# Editing a minibinder against the chaperone HypC/HupF

A phenylalanine sits on a strand of our target, offering its aromatic ring to a binder. It shares the site with methionine, valine and histidine, and with helical stretches rich in alanine and dotted with aspartate. The target is HypC/HupF, a hydrogenase assembly chaperone from Gammaproteobacteria.

Here is the target sequence: MCLGIPARIVSIVDADAGLALAETAGVRRQINIALLAADGRAPSALVGKWVLLHVGFAMALIDQQEADRTLALLSQIEQREWDES

And here is our starting design, a minibinder of 92 residues: SPPGAISARFTRVIIRFLQQHLADLRRALAEGTMSFAVLRSLIFDYLAVTRKLLRLVKKLPDSAQVREFIRQIKELLRQFKELLREVDAADQ

Folding the sequences together gives this model.
Amino acid sequence: MCLGIPARIVSIVDADAGLALAETAGVRRQINIALLAADGRAPSALVGKWVLLHVGFAMALIDQQEADRTLALLSQIEQREWDES
Amino acid sequence: SPPGAISARFTRVIIRFLQQHLADLRRALAEGTMSFAVLRSLIFDYLAVTRKLLRLVKKLPDSAQVREFIRQIKELLRQFKELLREVDAADQ
Repeated sequence: MCLGIPARIVSIVDADAGLALAETAGVRRQINIALLAADGRAPSALVGKWVLLHVGFAMALIDQQEADRTLALLSQIEQREWDES
Repeated sequence: SPPGAISARFTRVIIRFLQQHLADLRRALAEGTMSFAVLRSLIFDYLAVTRKLLRLVKKLPDSAQVREFIRQIKELLRQFKELLREVDAADQ
């Protein structure tokens, strides 16, 4: 069973390319929001929102409670670091 | 004017991304360089991306280009599902 990675959208890097800066546990990285933004949302409306990442793509909006719960579960899975590749 | 419609450029980029990772996962299975659990997890994630891409492309106005995208995305779905079956068979 694969858990998505919760991340909060910090800023839009390139709206035309579908790229945003997101943060998980204090670490920032560039992610792809094209699939989520194309679903009837302006990219700017995603700033400050939590998303669930799968293979670097934002797949769903989630709320703070779900983000917190998922991060807690991921930390319990422990020594296996999040795989960036 | 469709609000939030996926562009052809984004569609092509995502299709190429999926094709490359499908090839990488096939190689990992063949060479035994990745656990079955990790392979299964990645295939489920790529299937989710592929299904969402298909839903977005199907909302676009019909054209030869959109029909070709749909054909390519459906073939990717088939191939990822086939790979999942191969992983399950190897795990027996």

That phenylalanine is the target's F57, and the binder approaches the site with its first and second helices. In each round we edit the best design so far, the reference, and compare the variant with it. Nothing here is measured: all structures and binding effects are computational predictions.

## K52W

We begin with K52W, and the modelled interaction gets much weaker. On the binder's second helix, K52 lies against the target's L35 and M59 and forms a salt bridge with its D39. Lysine suits such a spot, with a flexible hydrocarbon stem and a charged tip. The tryptophan variant cannot be placed reliably, so we can only infer that lost charge, added bulk or both are responsible.

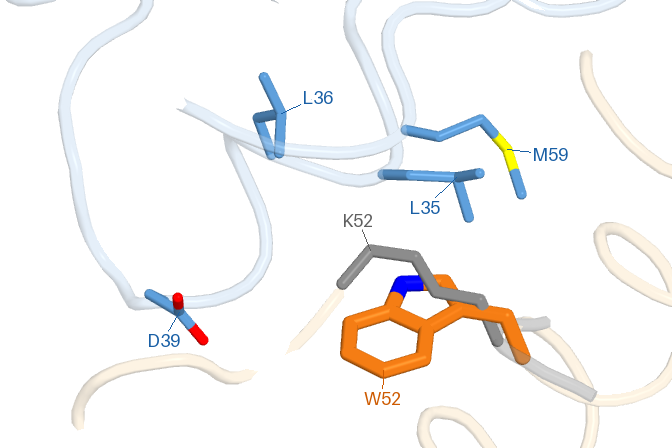
K52W is shown with the old side chain in gray, the new one in orange, and target residues L35, L36, D39 and M59 in blue. Throughout, dashed lines are the polar contacts of just the one model drawn; some don't hold up in repeat predictions, and the text doesn't count them.

## D45L

D45L is strongly disfavored by the calculation. This second-helix aspartate rests against the target's C2, H54 and V55 and hydrogen bonds to H54. Leucine has a similar branched shape but cannot make that bond, which may be why no dependable binding arrangement emerges.

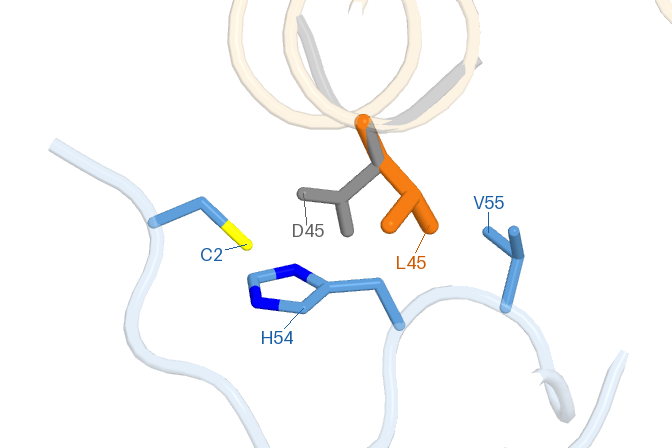
D45L is overlaid on the reference pose beside target residues C2, H54 and V55.

## I14R

Moving to the first helix, I14R is far inferior by the score. The isoleucine nestles against the target's L35 and F57, both hydrophobic. Arginine leaves the binder's position uncertain; presumably its long, charged side chain is costly to bury there.

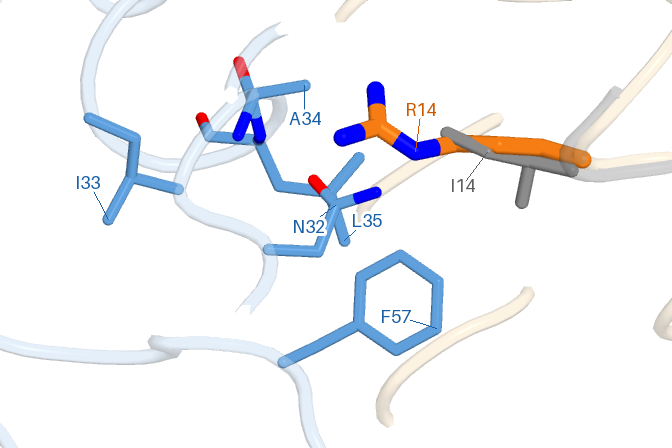
I14R is overlaid on the reference pose near target residues N32, A34, L35 and F57.

## V49S

With V49S, the modelled interaction weakens sharply. From the second helix, V49 meets the target's F57 and M59. Serine is smaller and polar, so it probably covers those greasy side chains poorly, though we have no trustworthy complex to inspect.

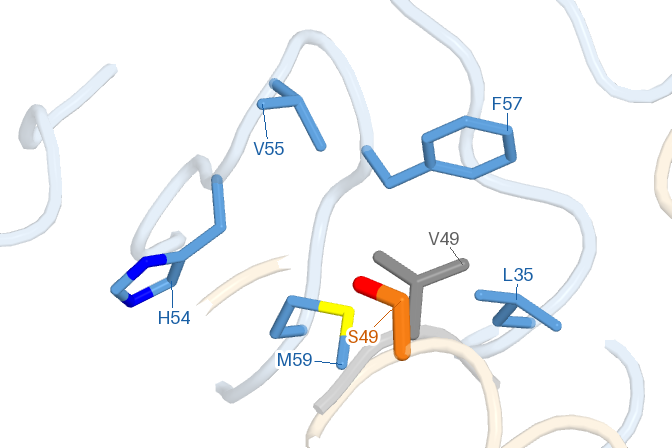
V49S is superimposed on the reference pose with target residues L35, F57 and M59.

## Y46A

The calculation disfavors Y46A. The tyrosine, also on the second helix, leans on the target's V55, and with alanine the model settles on no clear placement. Trimming the ring to a methyl group removes both surface and a polar group, and this round cannot tell us which matters.

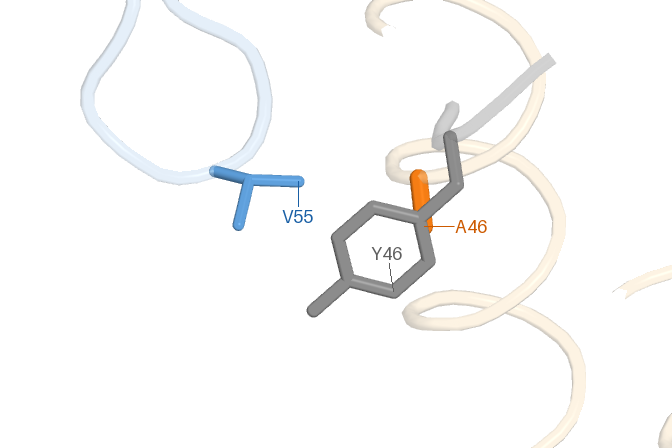
Y46A appears beside the target's V55.

## V49L

V49L is inferior by the score. Leucine keeps the hydrophobic character that valine brings to the target's F57 and M59, yet its complex is uncertain. It is longer and branches farther from the backbone, which suggests that shape matters here along with greasiness.

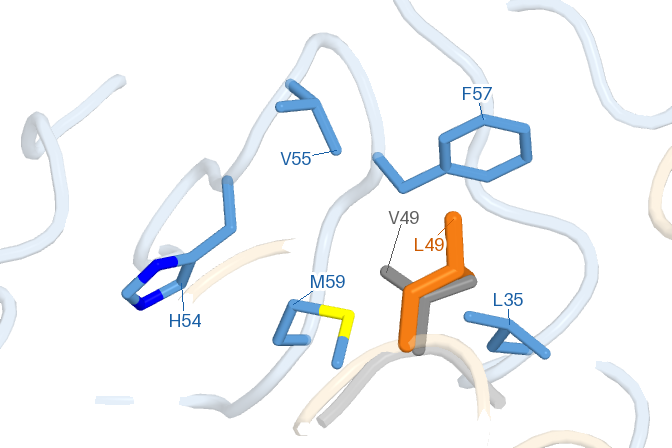
V49L is shown among target residues L35, H54, V55, F57 and M59.

## A5Y, A48I and L53K

Together, A5Y, A48I and L53K make the modelled interaction much weaker. In the reference, the binder's loop residue A5 grazes the target's A38, while A48 and L53 on the second helix brush the target's M59 and L35, respectively. The variant has no reliable placement. Larger side chains might crowd the interface, or lysine might put a charge against hydrophobic surface, but we cannot single out one edit.

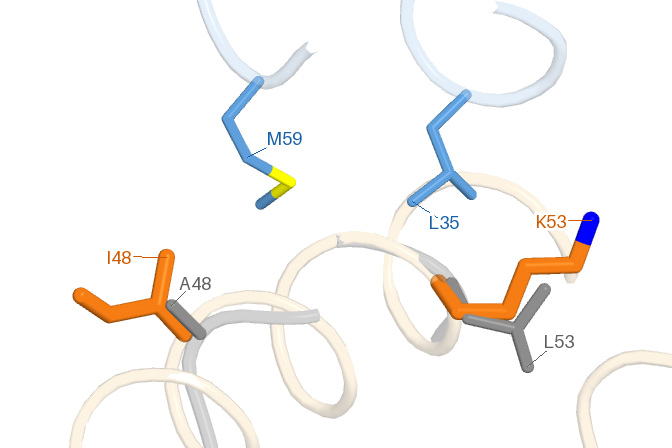
L53K and A48I are overlaid on the reference pose with target residues L35 and M59.

## K52L

K52L is disfavored by the calculation. Leucine could in principle meet the target's L35 and M59 as the lysine stem does, but it cannot pair with the target's D39, and the resulting complex is unresolved. Both replacements here remove the charge; tryptophan's bulk may explain its larger penalty.

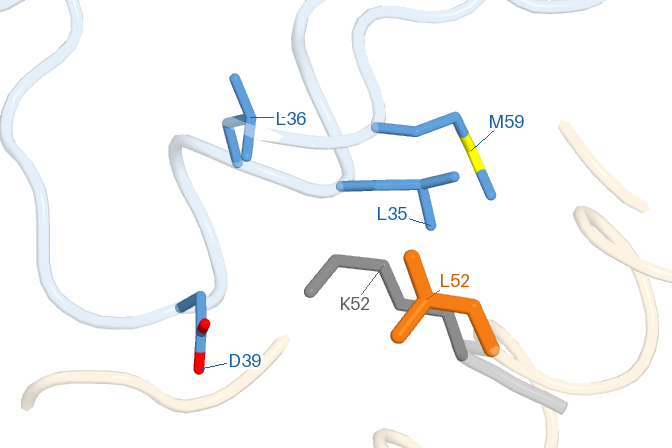
K52L appears with target residues L35, L36, D39 and M59.

## V49W

V49W comes out far inferior by the score. A large double ring replaces the compact valine that fits against the target's F57 and M59, and no convincing bound arrangement results. Crowding is the likely cause. Our reference is still the starting design.

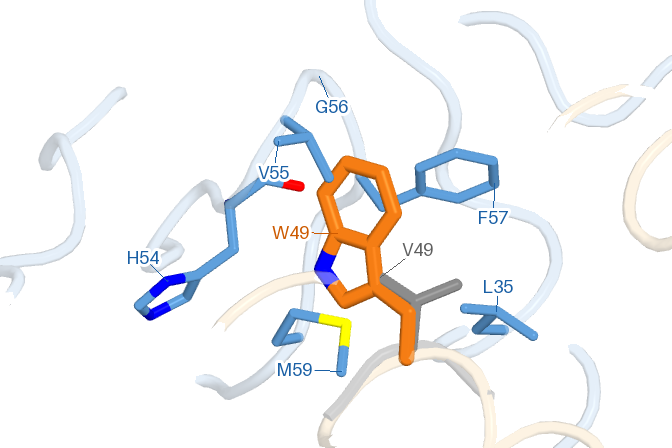
V49W is laid onto the reference pose near target residues V55, G56, F57 and M59.

## F17Q

With F17Q, the modelled interaction gets much stronger. On the first helix, the binder's phenylalanine lies against the target's F57, whereas glutamine hydrogen bonds to the target's N32. This position apparently sits where the hydrophobic patch gives way to polar surface, so an amide can use a partner that a phenyl ring cannot. We carry F17Q forward in the new reference.

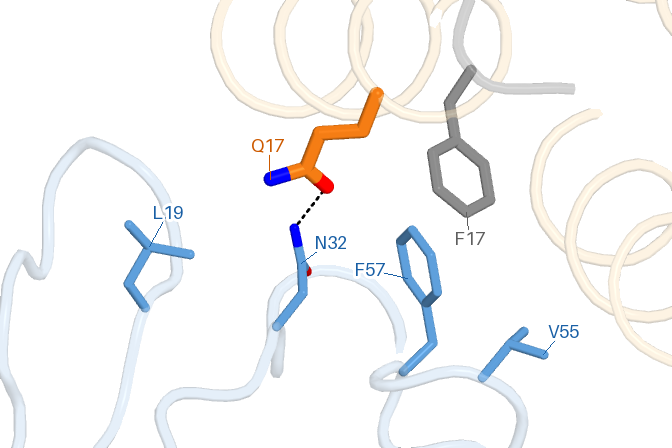
F17Q is shown with target residues L19, N32, V55 and F57.

## F10Y, L42G and F44Y

The combination of F10Y, L42G and F44Y is favored by the calculation. On the first helix, Y10 keeps phenylalanine's contacts with the target's D16, A17, G18 and A34, and adds a hydrogen bond to the target backbone at A15. On the second helix, G42 only skims the target's V55, as leucine does, and Y44 grazes the target's M1, where F44 has no consistent partner.

Elsewhere, the binder's V13 now meets the target's A17, and the binder's I14 reaches the target's A34. The new hydrogen bond is an appealing explanation, but no variant isolates it. All three edits enter the reference.

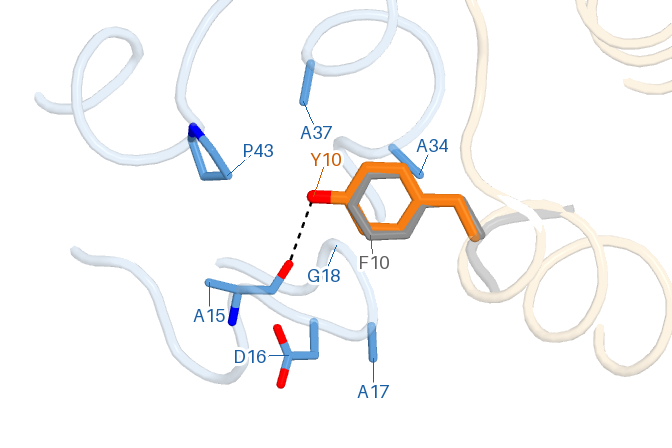
F10Y is shown with target residues A15, D16, A17, G18 and A34.

## G42K

G42K leaves the modelled interaction about the same. Lysine settles against the target's V55, which glycine hardly reaches. That added contact brings no evident benefit, so the reference keeps glycine.

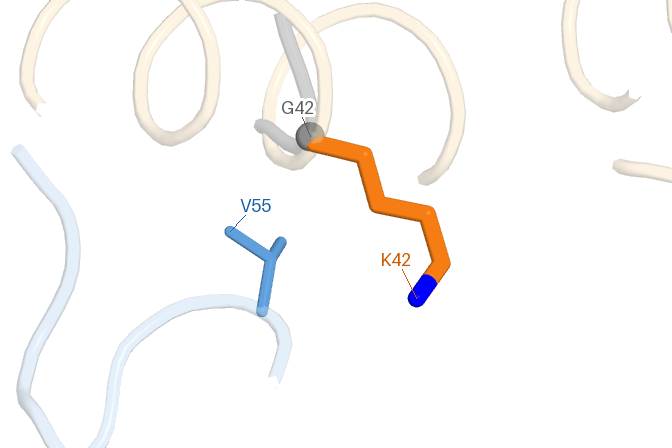
G42K appears next to the target's V55.

## V49W on the current reference

In this new background, V49W is heavily disfavored by the calculation. Valine still sits against the target's F57 and M59, and tryptophan again leaves the binder without a credible position. The intervening edits seem to have made no room for it, and V49 stays.

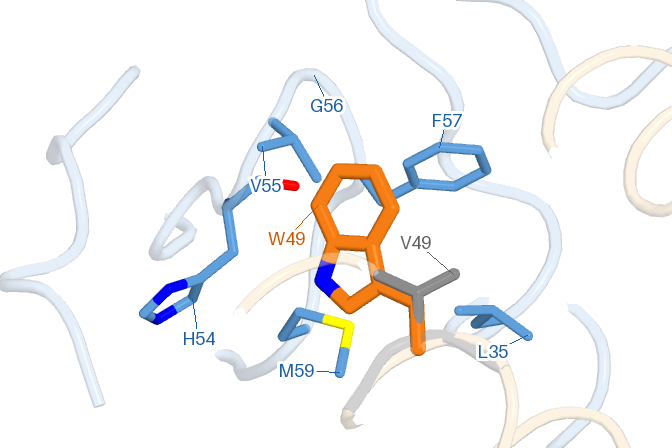
V49W is superimposed on the reference pose among target residues L35, V55, F57 and M59.

## S41D

By the score, S41D is about level with the reference. On the second helix, serine makes only glancing contact with the target's C2, and aspartate fits more closely against it. Once again, fuller contact need not improve predicted binding. We keep serine.

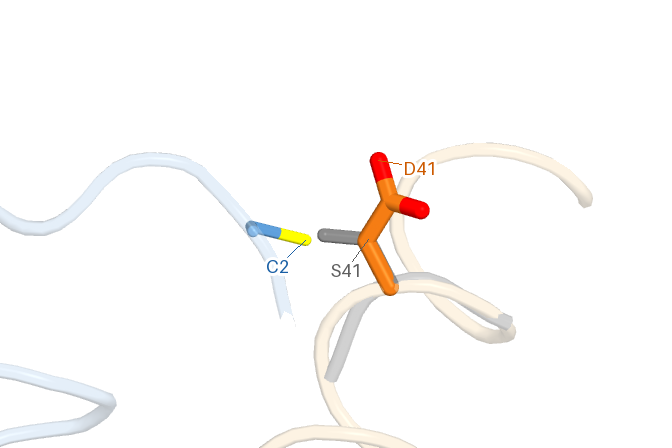
S41D is shown beside the target's C2.

## Y46N

Y46N is superior by the score. Tyrosine rests on the target's V55, while the smaller asparagine only brushes it, so the local contact does not explain the gain. The new contacts are on the binder's first helix: R9 forms a salt bridge with the target's D14 and lies against its A17, and H21 meets the target's V55. Meanwhile, the binder's L53 loses its contact with the target's L35.

Perhaps the binder settles a little differently. Alanine here is disfavored, albeit in the starting background, so we cannot conclude that smaller is simply better. Y46N joins the reference.

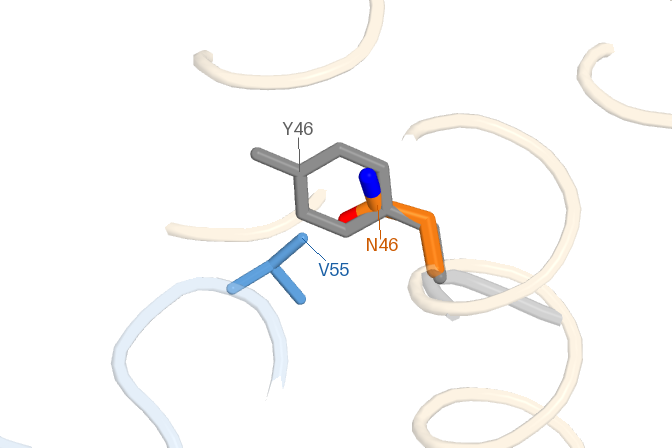
Y46N appears alongside the target's V55.

## D45I

D45I makes the modelled interaction far weaker. In the reference, the aspartate hydrogen bonds to the target's H54 and to the backbone of its C2. Isoleucine still lies against the target's H54 and V55 but makes neither bond. The binder's R9 gains contact with the target's D16, while the binder's K52 leaves the target's M59. Taken with D45L, this suggests that hydrophobic contact cannot replace the polar bonds, and D45 stays.

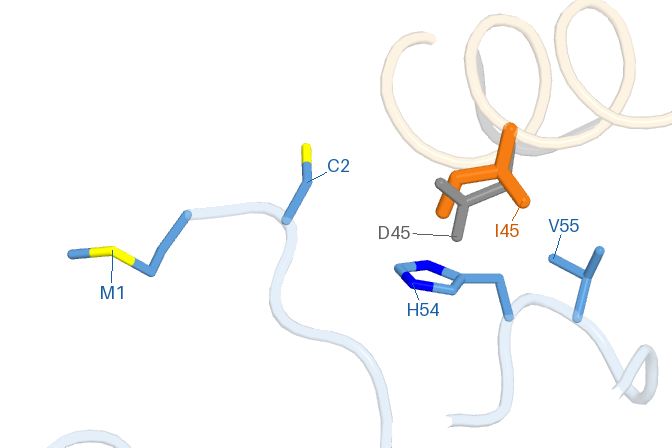
D45I is overlaid on the reference pose with target residues M1, C2, H54 and V55.

## F10Y, F17Q, L42G, F44Y and Y46N together

The best design of the series carries these five edits. It is far superior to the start by the score, and its interface is predicted with confidence.

Here is its sequence: SPPGAISARYTRVIIRQLQQHLADLRRALAEGTMSFAVLRSGIYDNLAVTRKLLRLVKKLPDSAQVREFIRQIKELLRQFKELLREVDAADQ

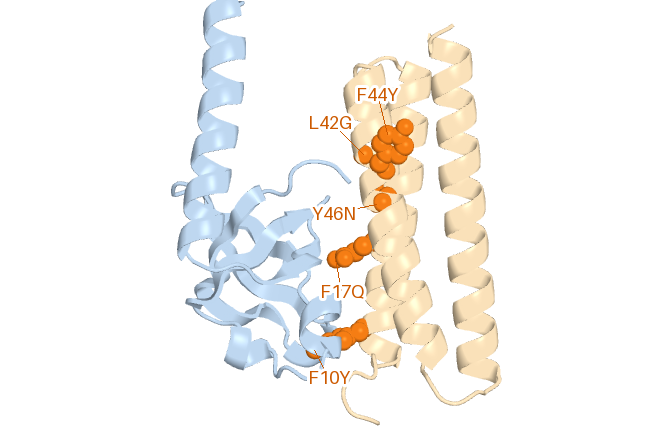
The whole final complex shows the target in pale blue and the binder in pale orange, with side chains that differ from the start as orange spheres.

So what does this target want from a binder? At the hydrophobic patch formed by its L35, F57 and M59, the predictions favor compact, branched side chains: isoleucine at binder position 14 and valine at 49. They also favor lysine at 52, whose stem lies on that patch, although its starting salt bridge is not among the final contacts.

Around the patch, they favor well-placed polar groups. The binder's D45 bonds to the target's H54 and C2 backbone, its Q17 to the target's N32, and its Y10 to the target's A15 backbone, though tyrosine is never tested alone. Asparagine at binder position 46 is preferred to tyrosine, and comes with a salt bridge from the binder's R9 to the target's D14. Binder positions 41 and 42 tolerate the substitutions tried.

The predictions argue against arginine at binder position 14, alanine at 46, hydrophobic replacements at 45 or 52, and either serine or extra bulk at 49. They favor a closely fitted hydrophobic center, bordered by side chains that meet the target's hydrogen-bonding groups.